# Changes to an antibody Fv against HxsD

The target is the His-Xaa-Ser system protein HxsD from Burkholderiaceae.

Target sequence: MSYKIDFDRGAFQIDVIQKAAYRFIDRMSVEFQLDEKHVHCTLGLNSQEVDHDALIQDFHKEVLDQALRKQVASETESIRHLILARAFSRTGLT

Starting Fv, numbered sequentially along each chain: VH: QVQLVQSGAEVKKPGASVKVSCKASGYTSTHFFIHWVRQAPGQGLEWMGRIDYKHVITKYAPRLQDRVTMTRDTSTSTVYMELSSLRSEDTAVYYCARDEDLELEYWGQGTTVTVSS VL: DVVMTQSPLSLPVTLGQPASISCKSSQSIDNRFVNNILNWFQQRPGQSPRRLIYWISSRASGVPDRFSGSGSGTDFTLKISRVEAEDVGVYYCMQENYFYSTFGQGTRLEIK

Every structure and binding outcome here is predicted, not measured.

## Light-chain R to K at position 32

Q: Light-chain R32 forms a salt bridge with target E31 and a backbone hydrogen bond with target F32. What happens to predicted binding if it becomes K?

A: It stays put, so the starting design remains the template, the best design so far. K loses the salt bridge but keeps the backbone bond and still touches E31, suggesting that the bridge is dispensable.

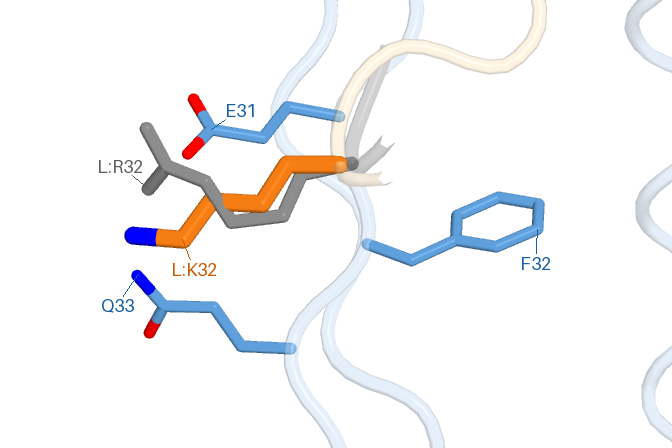
Light-chain R (gray) to K (orange) at position 32, with target E31, F32 and Q33 (blue). Throughout, dashed lines are the polar contacts of just the one model drawn; a bond that most other predictions lack is treated as absent in the text.

## Light-chain Y to S at position 98

Q: Light-chain Y98 lies against target D26 and R27, hydrogen-bonding to the D26 backbone. In which direction does S push predicted binding?

A: Upward, and this mutant becomes the template. S bonds to the backbone of target I25 instead, while light-chain V34 and E96 settle against target Y22. Removing the bulky ring may let the neighbouring residues fit better.

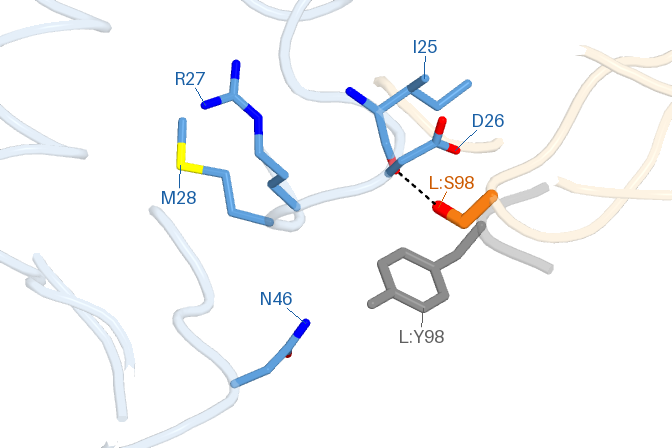
Light-chain Y to S at position 98, with target I25, D26 and R27.

## Light-chain S to N at position 58

Q: Light-chain S58, in CDR-L2, has no lasting target contact. True or false: changing it to N costs predicted binding.

A: False; predicted binding is retained, and the template stands. N reaches target Q18 with a hydrogen bond, which may do little more than replace bonds to water.

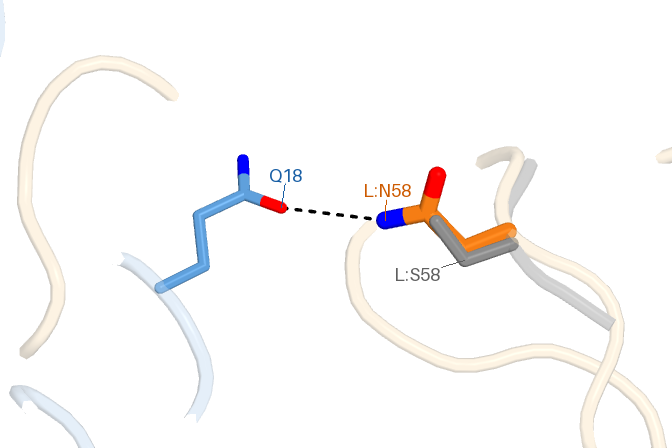
Light-chain S to N at position 58, with target Q18.

## Light-chain Y to E at position 54

Q: Light-chain Y54, a framework residue, grazes target K19. Suppose it becomes E. What happens to binding?

A: Predicted binding decreases, and the change is dropped. E also only grazes K19 and forms no salt bridge. It probably gives up the ring's local packing for a charge that finds no partner.

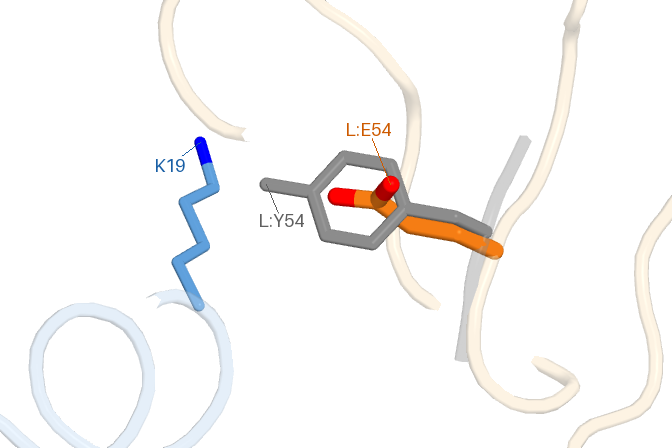
Light-chain Y to E at position 54, with target K19.

## Light-chain W to Q at position 55 and E to W at position 96

Q: Light-chain W55 rests on target Q18, while light-chain E96 touches and hydrogen-bonds to target Y22. Which way do Q at 55 and W at 96 push binding?

A: Sharply downward in the prediction, so neither is kept. The complex cannot be modelled reliably, leaving the new contacts unknown. Losing one large ring or crowding Y22 with another could be responsible.

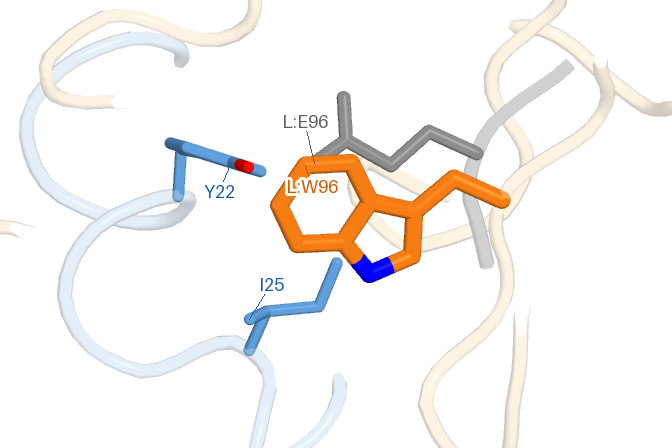
Light-chain E to W at position 96, with target Y22 and I25.

## Heavy-chain E to D at position 103

Q: Heavy-chain E103 lies against target K19 in a salt bridge. True or false: shortening it to D costs binding.

A: False; modelled binding holds, and the template is unchanged. D keeps both contacts, presumably because the flexible lysine can reach either acid.

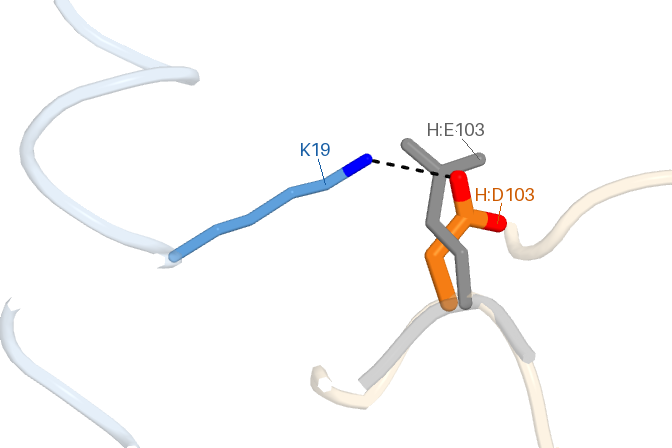
Heavy-chain E to D at position 103, with target K19.

## Light-chain F to Y at position 33 and V to I at position 34

Q: Light-chain F33 touches target E31. Light-chain V34 meets target A21, Y22 and V30, pairing backbones with V30. What happens with Y at 33 and I at 34?

A: Predicted binding stays put, and neither change is kept. The old contacts persist, Y adds a hydrogen bond to E31, and I reaches target S29. This loop may rely mainly on backbone pairing, which similar side chains preserve.

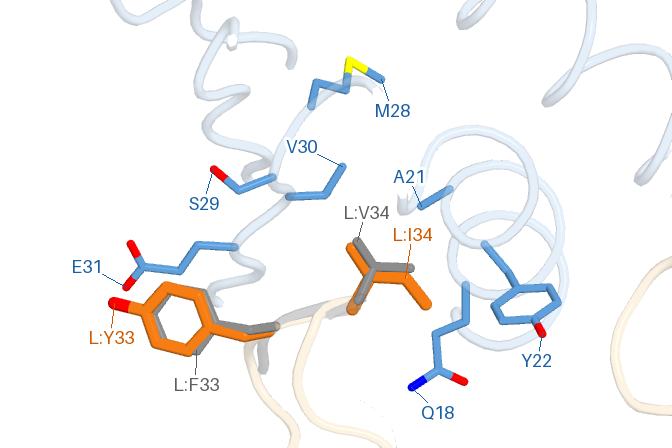
Light-chain F to Y at position 33 and V to I at position 34, with target A21, Y22, S29, V30 and E31.

## Light-chain S to G at position 98

Q: Light-chain S98 hydrogen-bonds to the backbone of target I25. In which direction does G push predicted binding?

A: Nowhere much, so S stays. That bond disappears, as do the contacts of light-chain E96 with target Y22, while light-chain V34 gains target F32. Small size seems to matter more here than the hydroxyl.

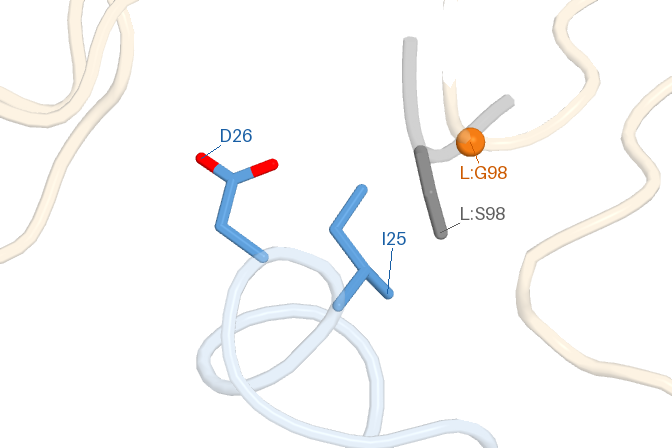
Light-chain S to G at position 98, with target I25 and D26.

## Heavy-chain F to V at position 33

Q: Heavy-chain F33, in CDR-H1, presses against target Y22, R23 and I25. True or false: changing it to V costs binding.

A: True; predicted binding falls steeply, and F stays. V makes no lasting target contact. Although hydrophobic, it is probably too short to cover this patch.

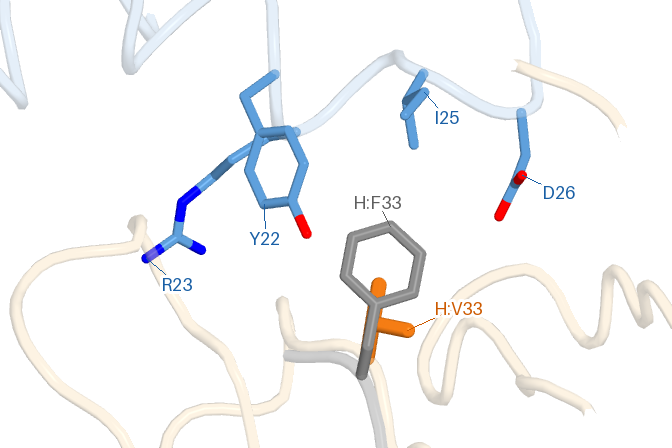
Heavy-chain F to V at position 33, with target Y22, R23, I25 and D26.

## Light-chain S to N at position 58 and S to A at position 101

Q: Neither light-chain S58 nor light-chain S101 contacts the target consistently. What happens when they become N and A, respectively?

A: Predicted binding increases, and both changes enter the template. N58 bonds to target Q18, while A101 stays off the target. Since N58 alone makes little difference, A101 seems to contribute, by itself or in combination, perhaps by shaping CDR-L3.

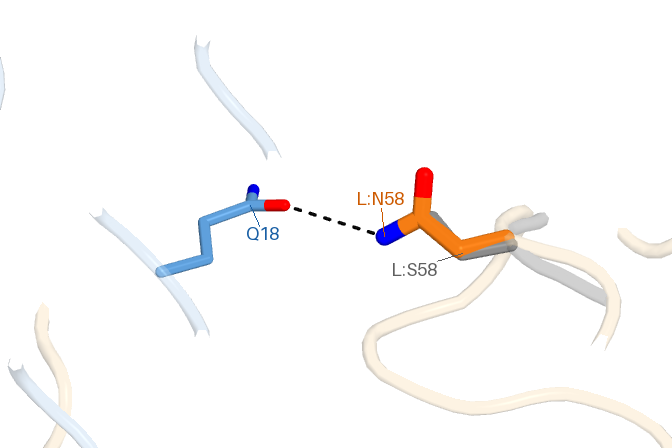
Light-chain S to N at position 58, with target Q18.

## Heavy-chain F to N at position 33

Q: The ring of heavy-chain F33 spans target Y22, R23 and I25. Which way does N push predicted binding?

A: Far downward, and the mutant is discarded. N only brushes target Y22, I25 and D26, and contacts gained elsewhere do not compensate. Like V, it probably lacks the broad surface this site needs.

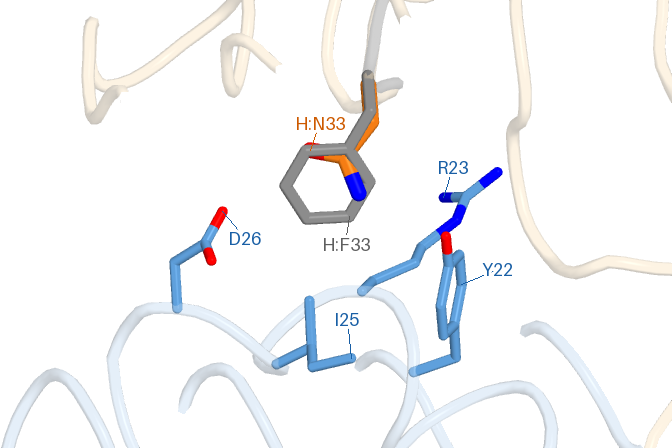
Heavy-chain F to N at position 33, with target Y22, R23, I25 and D26.

## Heavy-chain D to S at position 99

Q: Heavy-chain D99 touches and hydrogen-bonds to target Y22. True or false: changing it to S costs binding.

A: True; modelled binding weakens, so D stays. S keeps both contacts, but heavy-chain L102 leaves Y22 and heavy-chain E103 loses its salt bridge to target K19. The shorter residue may shift CDR-H3 unfavorably, despite new bonds from heavy-chain D101 to target R23 and Q66.

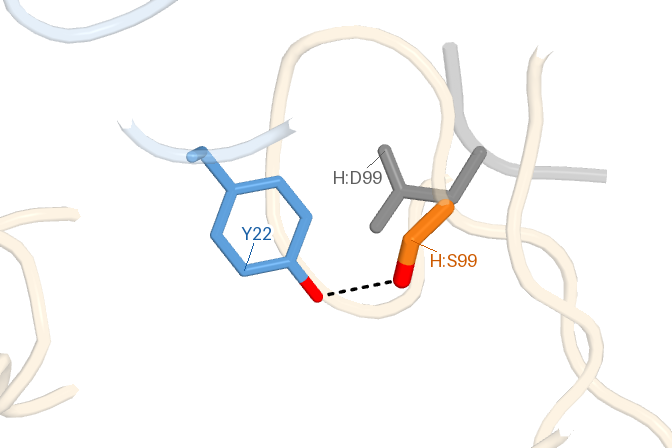
Heavy-chain D to S at position 99, with target Y22.

## Light-chain I to M at position 37 and N to Q at position 97

Q: Light-chain I37 rests on target Y22, and light-chain N97 skims target I25. What happens with M at 37 and Q at 97?

A: Predicted binding decreases, and both are dropped. M reaches Y22 and I25, Q has no lasting target contact, and heavy-chain H35 loses a hydrogen bond to Y22. Either longer side chain could be disturbing the fit around that ring.

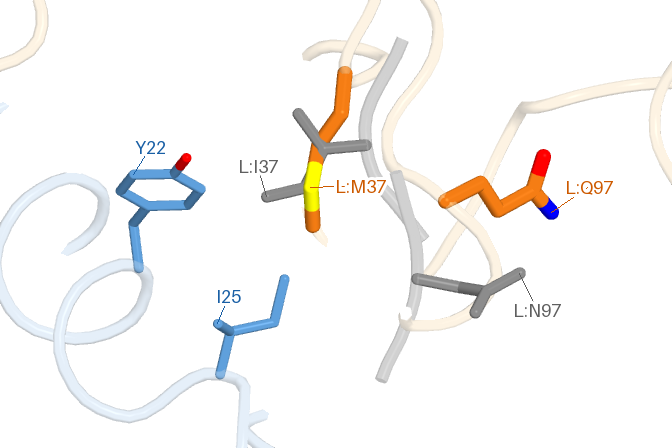
Light-chain I to M at position 37 and N to Q at position 97, with target Y22 and I25.

## Heavy-chain D to Q at position 101 and light-chain N to Y at position 58

Q: Heavy-chain D101 touches target K19, and light-chain N58 hydrogen-bonds to target Q18. Which way do Q and Y, respectively, push predicted binding?

A: Downward, so the template stands. Both contacts survive, but heavy-chain H35 loses its bond to target Y22. Removing an acid near K19 or adding bulk near Q18 might be the cause; this mutant cannot separate them.

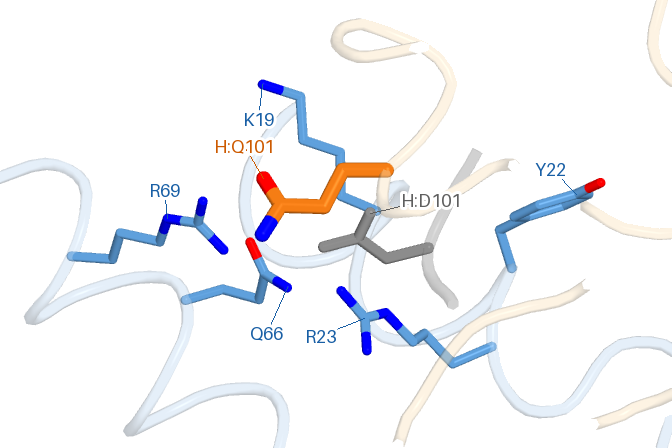
Heavy-chain D to Q at position 101, with target K19, Y22, R23, Q66 and R69.

## Light-chain N to P at position 31

Q: Light-chain N31 makes only glancing contact with target F32. True or false: changing it to P costs binding.

A: False; the mutant gains predicted binding and becomes the template. P hardly meets F32 either. Heavy-chain D101 gains a bond to target Q66, while light-chain S98 loses its bond to target I25. These contacts do not explain the gain, though proline may stiffen CDR-L1 in a useful shape.

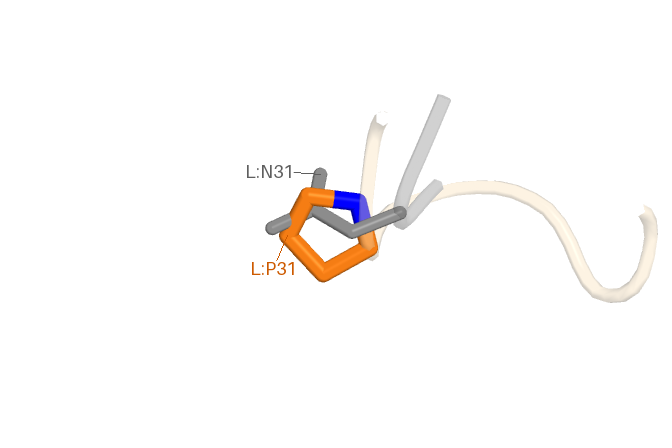
Light-chain N to P at position 31, with no target residue near enough to draw.

## Light-chain N to L at position 97

Q: Light-chain N97, in CDR-L3, just reaches target I25. Suppose it becomes L. What happens to binding?

A: Predicted binding decreases greatly, so N stays. L has no lasting target contact, and heavy-chain H35, E100 and D101 lose polar links to target Y22, R23 and Q66, respectively. The short amide may support the binding site from within.

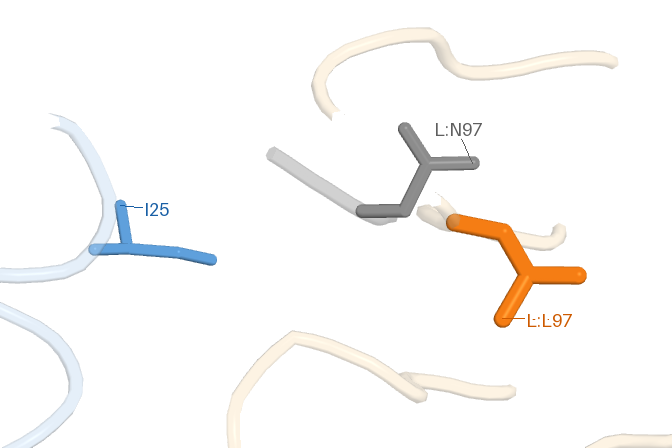
Light-chain N to L at position 97, with target I25.

## Heavy-chain D to N at position 99

Q: Heavy-chain D99 holds target Y22 through packing and a hydrogen bond. In which direction does N push predicted binding?

A: Neither way, and D stays. N only grazes Y22, and heavy-chain E100 loses its salt bridge to target R23, but heavy-chain H31 gains hydrogen bonds to R23. Given the result with S, size and shape seem to count more here than charge.

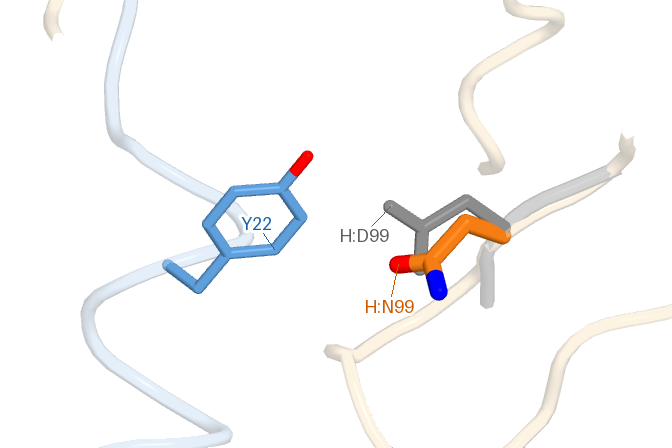
Heavy-chain D to N at position 99, with target Y22.

## Heavy-chain L to G at position 102

Q: Heavy-chain L102 leans on target Y22. True or false: changing it to G costs binding.

A: True; the predicted loss is large, and L stays. G scarcely reaches Y22, and heavy-chain D101 loses its bond to target Q66. Glycine probably leaves a gap beside the ring and loosens CDR-H3.

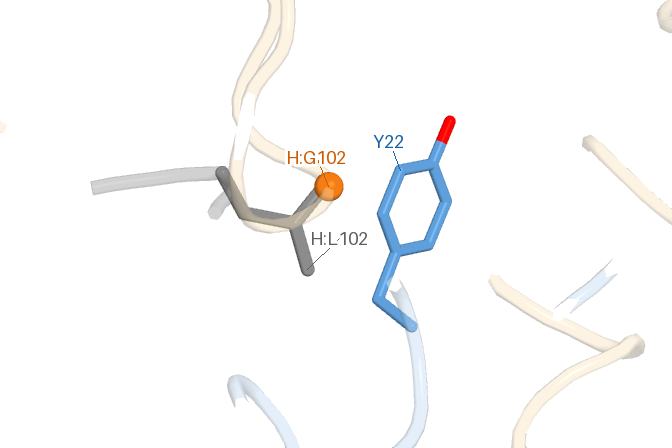
Heavy-chain L to G at position 102, with target Y22.

## The resulting design and what HxsD wants

The best design overall: VH: QVQLVQSGAEVKKPGASVKVSCKASGYTSTHFFIHWVRQAPGQGLEWMGRIDYKHVITKYAPRLQDRVTMTRDTSTSTVYMELSSLRSEDTAVYYCARDEDLELEYWGQGTTVTVSS VL: DVVMTQSPLSLPVTLGQPASISCKSSQSIDPRFVNNILNWFQQRPGQSPRRLIYWISNRASGVPDRFSGSGSGTDFTLKISRVEAEDVGVYYCMQENSFYATFGQGTRLEIK

It carries four light-chain changes: N to P at position 31, S to N at position 58, Y to S at position 98 and S to A at position 101. Its interface is modelled with confidence, and it is predicted to bind far better than the start.

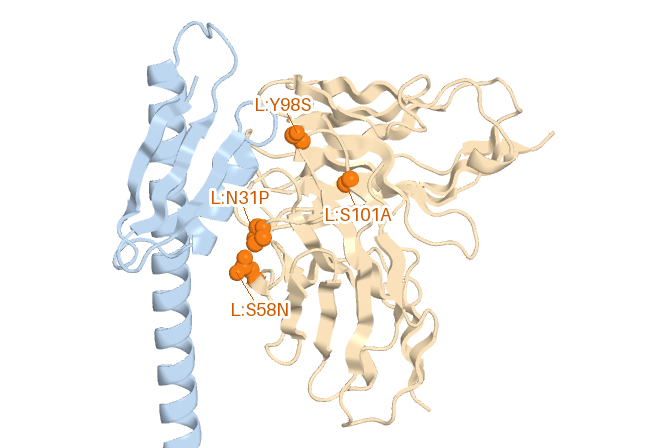
The whole final complex, with the target pale blue, the binder pale orange and the changed side chains as orange spheres.

The predictions favor a binder that encloses Y22 on the target's helix. The clearest needs are an aromatic ring at heavy-chain 33 and hydrophobic bulk at heavy-chain 102. Light-chain I37 adds packing, while heavy-chain H35 and D99 and light-chain E96 supply hydrogen bonds. Heavy-chain 99 accepts D or N but fares worse as S.

Around this core, the favored design sets CDR-H3 acids against target K19, R23 and R69, with either E or D at heavy-chain 103, and heavy-chain R50 pairs with target D26. Light-chain 32 and 34 form backbone bonds to the target's strand at F32 and V30, and tolerate similar side chains. The predictions also favor a small residue at light-chain 98, proline at light-chain 31, and light-chain N58 together with A101.

They argue against shrinking heavy-chain F33 or L102, replacing light-chain N97 with L, putting E at light-chain 54, or combining light-chain Q55 with W96. They also favor caution at positions with little direct contact, since changes there can move predicted binding either way.